The starting design was an 86-residue minibinder modelled against an ACT domain-containing protein from Candidatus Uhrbacteria. Its first strand paired with a target strand, and its first helix lay across the adjoining surface.

Target sequence: MASECVVKAIMKDITIIENDRPGLLASICSAFGRESINIKRFTAHGVGGKAVLTLGVTDPERALRVLRDNQINAVVDHVLIVKLDDKPGALADITLKLKDAGCNLKTAYIVGRNGLQVFVAVSVDEPQRAEMVLGDIIVSEG

Starting binder: GPNSNPAWSFSAEVDDEGKVTVGLGVPNPEEDDEGLDRAIILASEMITFLRFQINNPNVSEPERENYEEALEGAQELLAEYERRRA

The two are predicted to dock like this:
């Protein structure tokens, strides 16, 4: 039992998915630096030719404006990256699994492929629960 | 070409007590022509992030001290990668 639970899942995150390119992280940091936005959490990784970034910031509405002004698309909410078999019904199966666990899928989009696998970014209304339910297929971020 | 799983990773997080945890993951830079270049770029971007946080007036003194320590480590790592490229 996790006695140190677990306030982590309460924070709203901003997720950025962009083509993986040199200087992407630096450009985001520079834009936020000009606005003194405090970044409390920053995770990023390259997967399937994309860079997937998750930011925990103290002023998310302002952060989204800054990103938009710099032509960087972002969504509000924590996004989980899942690895699925690239076959019909794979997304529907995880949607049902999430629903059965009391979670609803809000958005999903493909971020990459490798052979017979597809990587999908999903946003859910109960991200802590979704992490528990989907654990085996979530791409590890370390 | 298509990648099977993360080609690189980058993390930084500060907790409520100001403890900073940072991480940088790259494939073996000595095995790929592009791996060393990727490592240099990512280490440089980590340094940029750390300097941004150190100079941010909204960062507490304990956080800043921890970011400064992480910056030294990232600078040493970048220097190692740049020496190997030369």
């Amino acid at each position: 039992m996790a006695s140190e639970c677990v306030v982590k899942a309460i924070m709203k995150d901003i997720t950025i998915i962009e083509n993986d390119r040199p200087g992407l992280l630096a450009s985001i940091c520079s834009a936020f630096g000009r606005e003194s936005i405090n970044i409390k959490r920053f995770t990023a990784h390259g997967v399937g030719g994309k860079a997937v970034l998750t930011l925990g910031v103290t002023d998310p509405e302002r952060a989204l404006r800054v990103l938009r002004d710099n032509q960087i698309n972002a969504v509000v909410d924590h996004v989980l990256i899942v690895k699925l078999d690239d076959k019909p019904g794979a997304l529907a199966d995880i949607t049902l699994k999430l629903k059965d666990a009391g979670c609803n899928l809000k958005t999903a989009y493909i971020v990459g492929r490798n052979g017979l696998q597809v990587f999908v970014a999903v946003s859910v209304d109960e991200p802590q629960r979704a992490e528990m339910v989907l654990g085996d297929i979530i791409v590890s971020e370390g | 070409g298509p990648n099977s799983n993360p080609a690189w990773s980058f993390s930084a997080e500060v907790d409520d007590e100001g403890k900073v945890t940072v991480g940088l993951g790259v494939p073996n830079p000595e095995e790929d022509d592009e791996g060393l270049d990727r490592a240099i770029i990512l280490a440089s971007e980590m340094i940029t992030f750390l300097r941004f946080q150190i100079n941010n007036p909204n960062v507490s003194e304990p956080e800043r001290e921890n970011y400064e320590e992480a910056l030294e480590g990232a600078q040493e790592l970048l220097a190692e990668y740049e020496r190997r490229r030369a």

Along the binder's strand, Trp8, Phe10, Ala12 and Val14 made backbone hydrogen bonds to target Gly46, Ala44, Phe42 and Lys40, respectively. From the binder's helix, Glu45 reached the start of a target helix, while Phe49 and Phe52 covered a largely nonpolar patch. Every structure and effect on binding described here was computed, not measured. Each round mutated the best binder so far, called the reference, and was compared with it.

Round 1 combined A7Y and R38I. Binder Ala7, on the strand, only grazed target Gly46, while Arg38, on the first helix, formed a salt bridge with target Asp20. The result was a predicted loss. Tyr7 made a backbone hydrogen bond to Gly46, but Ile38 found no steady partner, and binder Ile41 lost contact with target Pro22. Removing the salt bridge may have loosened that end of the helix.

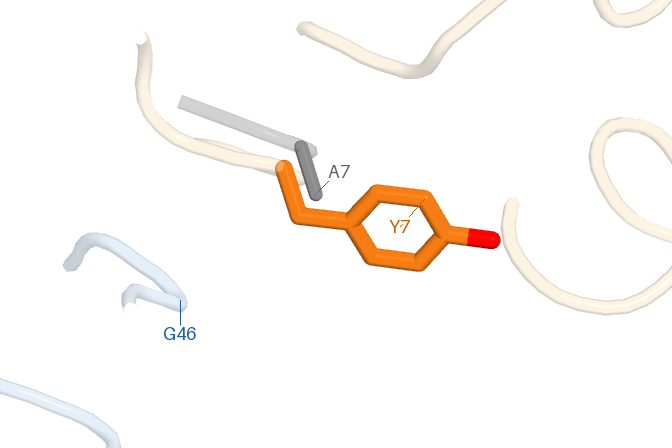
A7Y beside target Gly46, with the old side chain in gray, the new one in orange and the target in blue. Here and below, any dashes link polar atoms that lie close in one sampled model; the text goes by what most predictions agree on, which may be fewer bonds.

Round 2 tried E13K and L42I. Binder Glu13 rested against target Arg41, whereas Leu42 of the binder's helix had no lasting target contact. The pair was predicted to be harmful, and the binder could not be placed reliably. Repulsion between the new lysine and Arg41 was one plausible cause.

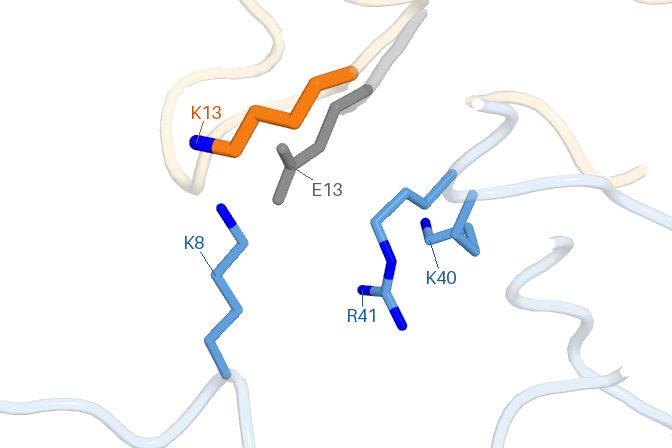
E13K with target Lys8, Lys40 and Arg41.

In round 3, W8Y came with R38V. Binder Trp8 hydrogen-bonded to target Asp20, also the partner of Arg38, and lay against target Ala44, His45, Gly46 and Ala51. A large predicted loss followed, with no dependable pose. Both links to Asp20 had been altered at once, so neither mutation could be blamed alone.

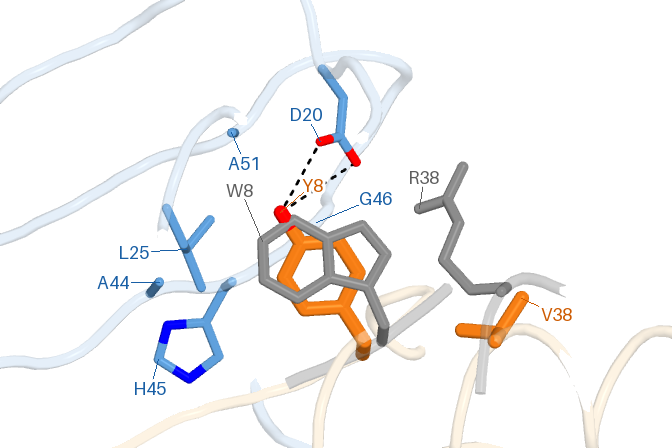
W8Y and R38V with target Asp20, Leu25, Ala44, His45, Gly46 and Ala51.

Round 4 paired W8V, at that same tryptophan, with F49I, where the binder's ring touched target Cys29, Ile39 and Phe42. This was predicted to be very harmful, and the binding mode became uncertain. The smaller, branched side chains probably could not cover what the rings had covered.

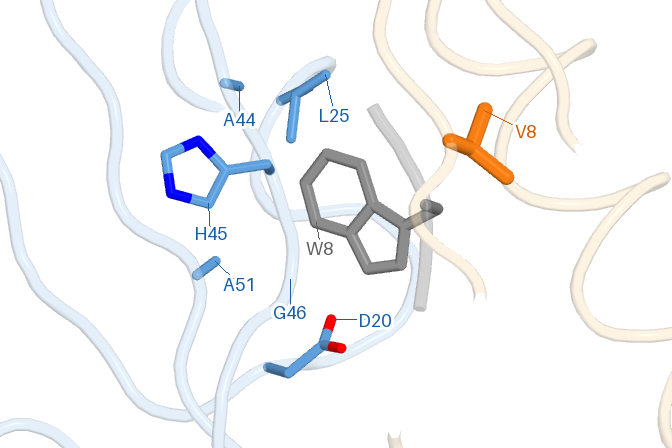
W8V amid target residues including Asp20, Ala44 and His45.

Round 5 introduced F49E at that nonpolar patch, plus Y67F in the second helix, where binder Tyr67 just brushed target Ile39. The predicted loss was large, and no clear pose emerged. Burying a carboxylate among nonpolar groups is costly, which made F49E the likelier cause.

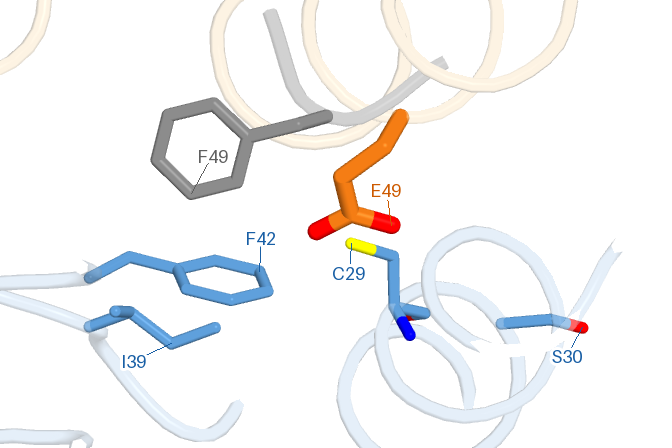
F49E with target Cys29, Ser30, Ile39 and Phe42.

Round 6 tested E45D and F52K. Binder Glu45 hydrogen-bonded to the backbone of target Gly23, Leu25 and Ala26, and binder Phe52 touched target Phe32, Gly33 and Ile39. Together they gave a large predicted loss, leaving the placement unresolved. A carboxylate suits the free backbone amides at the start of a helix, and aspartate may have been too short to reach them, though the lysine could also have contributed.

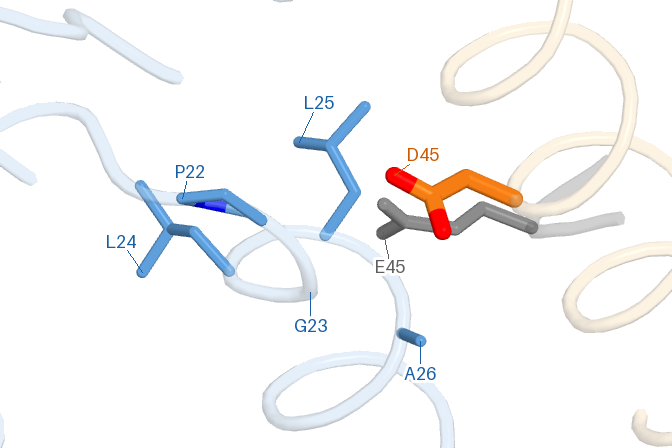
E45D beside the target stretch from Pro22 to Ala26.

Round 7 brought F10Y and N58I. Binder Phe10 sat against target Leu25 and Phe42, while Asn58, in a binder loop, hydrogen-bonded with target Ser36 and Asn38. The combination was predicted to be harmful. Tyr10 kept the old contacts and also leaned on target Ala44, but Ile58 merely touched Asn38, and binder Glu45 let go of Leu25. The lost hydrogen bonds may have outweighed the added packing.

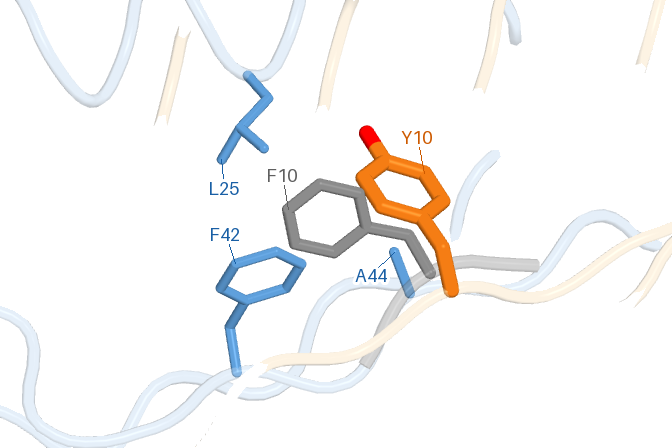
F10Y with target Leu25, Phe42 and Ala44.

Round 8 made two strand mutations, W8S and A12M. Binder Trp8 spanned the surface around target His45, and Ala12 paired with target Phe42 through its backbone. There was a large predicted loss and no trustworthy pose. Serine presumably could not replace the broad indole ring, and methionine may have crowded the interface.

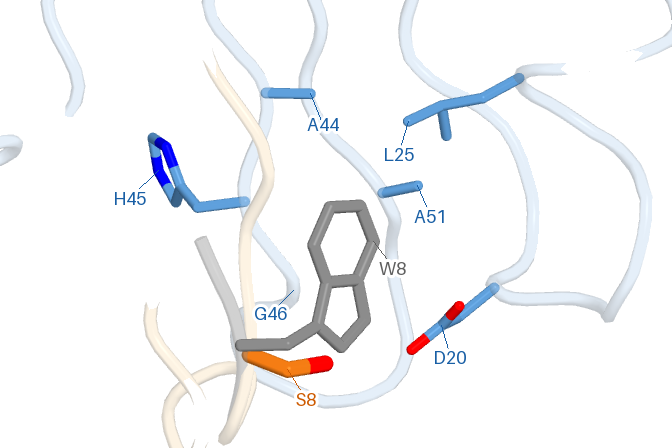
W8S near target Asp20, His45 and Gly46.

In round 9, R38T replaced the partner of target Asp20, and N56D changed a binder loop residue that hydrogen-bonded to the backbone of target Ile37. These were predicted to be strongly harmful, and the complex was poorly defined. Threonine cannot form a salt bridge, and a charged aspartate side chain cannot donate a hydrogen bond, so both links were probably lost.

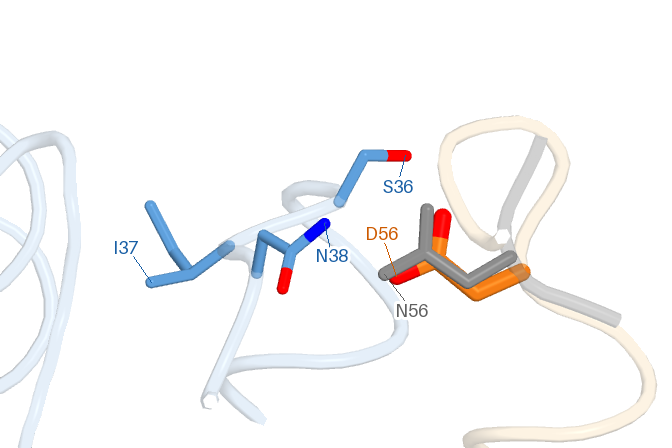
N56D with target Ser36, Ile37 and Asn38.

Round 10 joined R38I to E63K, at binder positions that formed salt bridges with target Asp20 and Lys40, respectively. The outcome was a large predicted loss, without a reliable pose. R38I had cost less alongside A7Y, which suggested that a lysine facing Lys40 added to the damage.

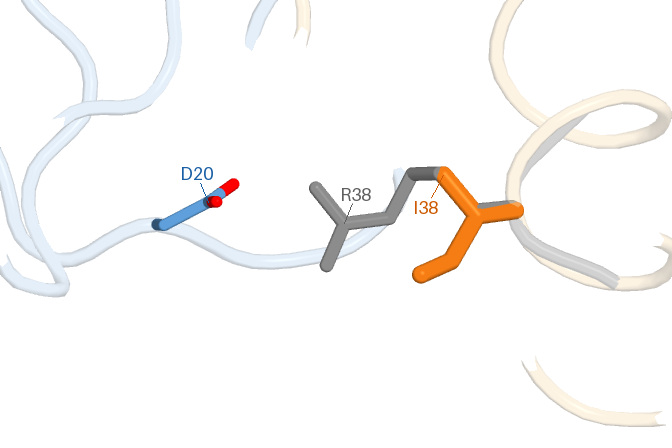
R38I opposite target Asp20.

Round 11 combined E13D, next to target Arg41, with L42F, where the binder's leucine had no steady target partner. The pair was predicted to be very harmful, and the binder found no settled position. The contacts did not explain this, although a bulkier ring might have disturbed the binder's own packing.

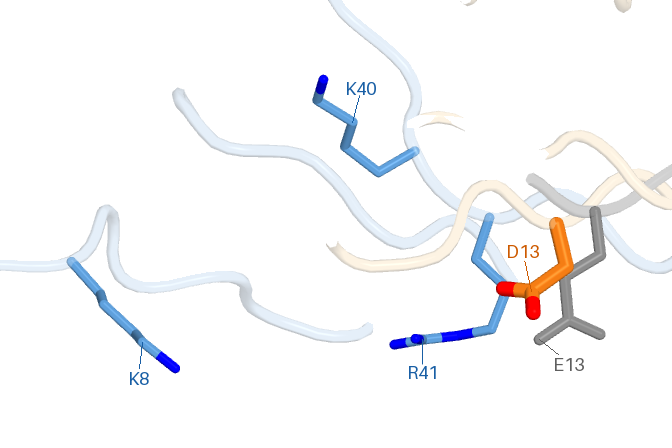
E13D with target Lys8, Lys40 and Arg41.

Round 12 tried S4P and F10M. Binder Ser4, in a loop, made only glancing contact with target Asn114, and Phe10 lay on target Leu25 and Phe42. This gave a predicted gain, and both mutations entered the reference. Pro4 had no steady contact, while Met10 kept Phe42 and the backbone bond to target Ala44. Binder Ser11 and Ala12 now packed against target Thr43 and Phe42, although binder Glu45 and Asn58 gave up some hydrogen bonding. Flexible methionine may have let the strands settle together, but its effect was not separated from the proline's.

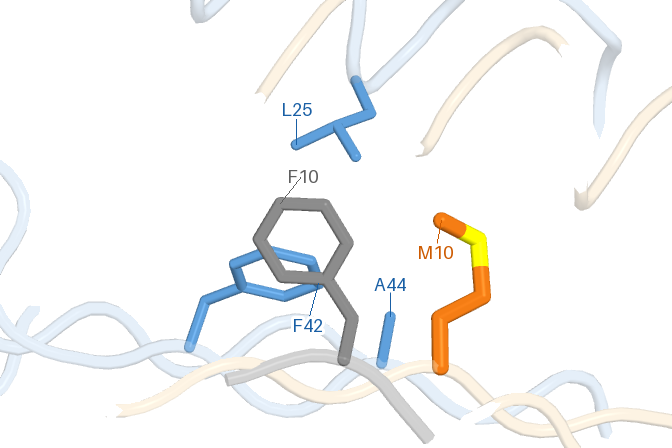
F10M with target Leu25, Phe42 and Ala44.

Round 13 added F49W and V59Q to the new reference. Binder Phe49 touched target Cys29, Ile39 and Phe42, and Val59 scarcely reached target Asn38. A predicted loss resulted. Trp49 kept the same partners and Gln59 held none, but the pose shifted. Binder Glu13 left target Arg41 for a salt bridge with target Arg113, and binder Val14 lost its backbone bond to target Lys40. The larger ring may have pried that end of the strand away.

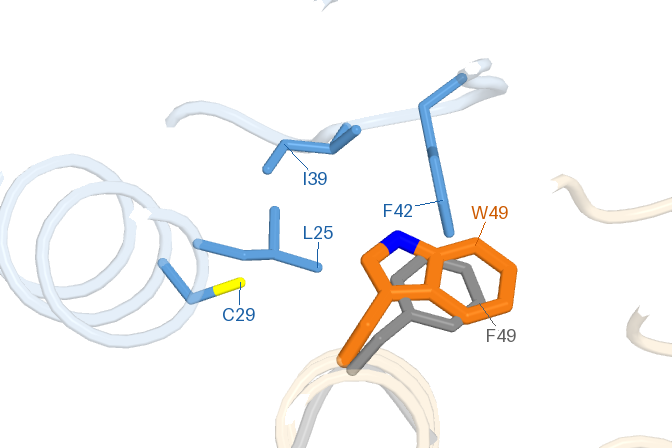
F49W with target Leu25, Cys29, Ile39 and Phe42.

Round 14 paired E13D with F52T. In the reference, binder Glu13 touched target Arg41, and Phe52 now lay against target Cys29 and Ser30. The mutations were predicted to be helpful, and both were carried forward. Asp13 stayed on Arg41 and Thr52 on Cys29, while binder Met10 reached target Leu25 and binder Glu45 regained its hydrogen bond to target Ala26. A smaller residue at position 52 perhaps let the helix seat better. The result also pointed to L42F as the likelier problem in round 11, though the background differed.

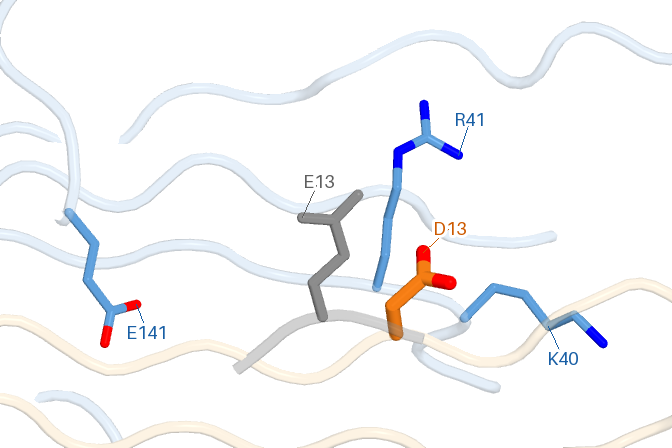
E13D with target Lys40, Arg41 and Glu141.

Round 15 tested A12I and E45K. Binder Ala12 nestled against target Phe42, and Glu45 hydrogen-bonded to the target backbone from Gly23 to Ala26. The predicted loss was large, and no convincing pose remained. Lysine cannot accept those hydrogen bonds, a likely cause, and isoleucine may have been too bulky beside Phe42.

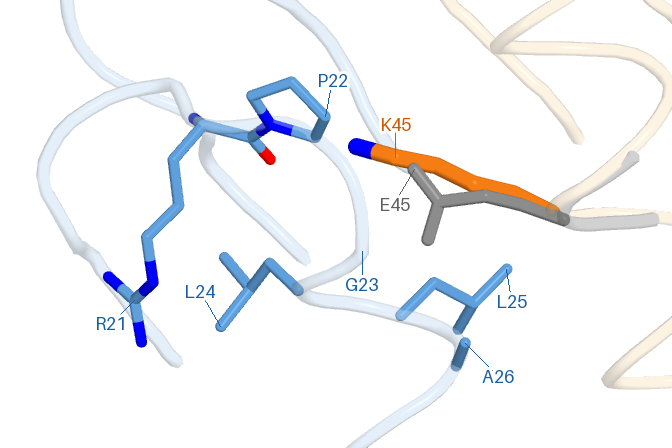
E45K beside the target stretch from Arg21 to Ala26.

Round 16 applied W8S and F49L to the binder rings that lay on target His45 and Phe42, respectively. This was predicted to be severely harmful, with the binder's position left in doubt. As in round 4, the loss of aromatic surface was the probable reason.

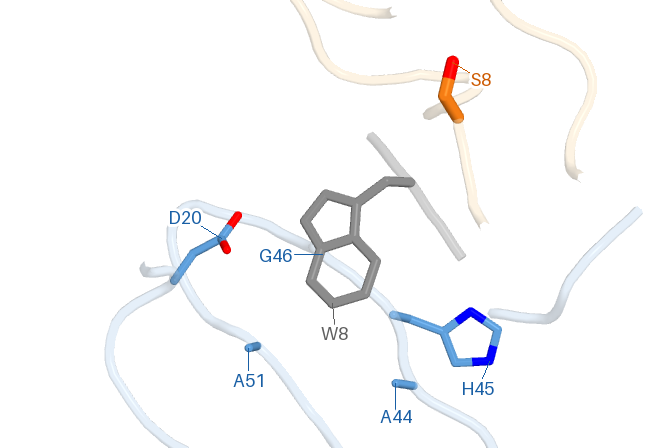
W8S with target Asp20, Ala44, His45, Gly46 and Ala51.

Round 17 combined T52Q and N56M. Binder Thr52 touched target Cys29, while Asn56 touched target Ser36 and hydrogen-bonded to the backbone of target Ile37. They produced a large predicted loss. Gln52 still met Cys29, and Met56 lay along target Ser36 to Asn38, but without the hydrogen bond. Binder Glu45 also lost its hold on target Leu25. The extra packing apparently did not make up for these polar anchors.

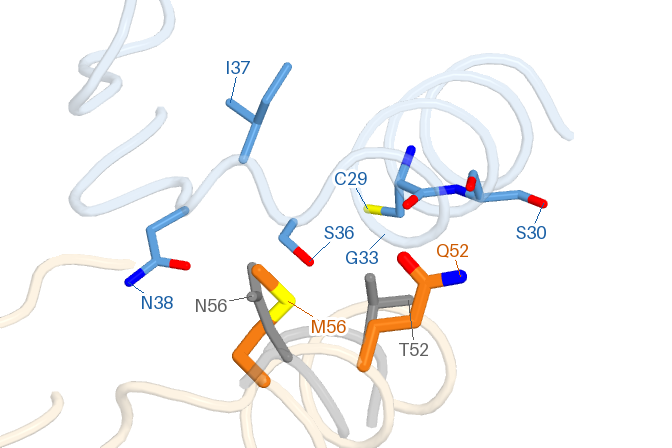
N56M and T52Q with target Cys29, Ser30, Gly33, Ser36, Ile37 and Asn38.

The best design was therefore the one from round 14, carrying S4P, F10M, E13D and F52T. It showed a large predicted gain over the start, and its interface was modelled with confidence.

Final binder: GPNPNPAWSMSADVDDEGKVTVGLGVPNPEEDDEGLDRAIILASEMITFLRTQINNPNVSEPERENYEEALEGAQELLAEYERRRA

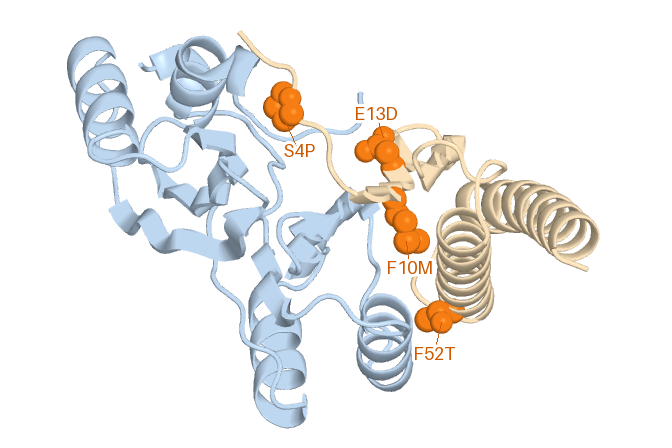
The whole final complex, with the target in pale blue, the binder in pale orange and the side chains that differ from the start as orange spheres.

For this target, the predictions favored a binder strand paired along target Lys40 to Gly46, with tryptophan at binder position 8, a flexible nonpolar methionine at 10, a small residue at 12 and an acid at 13. On the binder's first helix, they favored Arg38 facing target Asp20, Glu45 capping the target helix, Phe49 on the nonpolar patch and a compact threonine at 52. Beyond it, they favored binder Asn56 and Asn58 hydrogen-bonding to the target loop, and binder Glu63 opposite target Lys40. Because mutations always came in pairs, each preference remained an inference. The changes to avoid were shrinking Trp8, replacing Phe49, removing or reversing the interface charges, and trading hydrogen bonds for nonpolar bulk.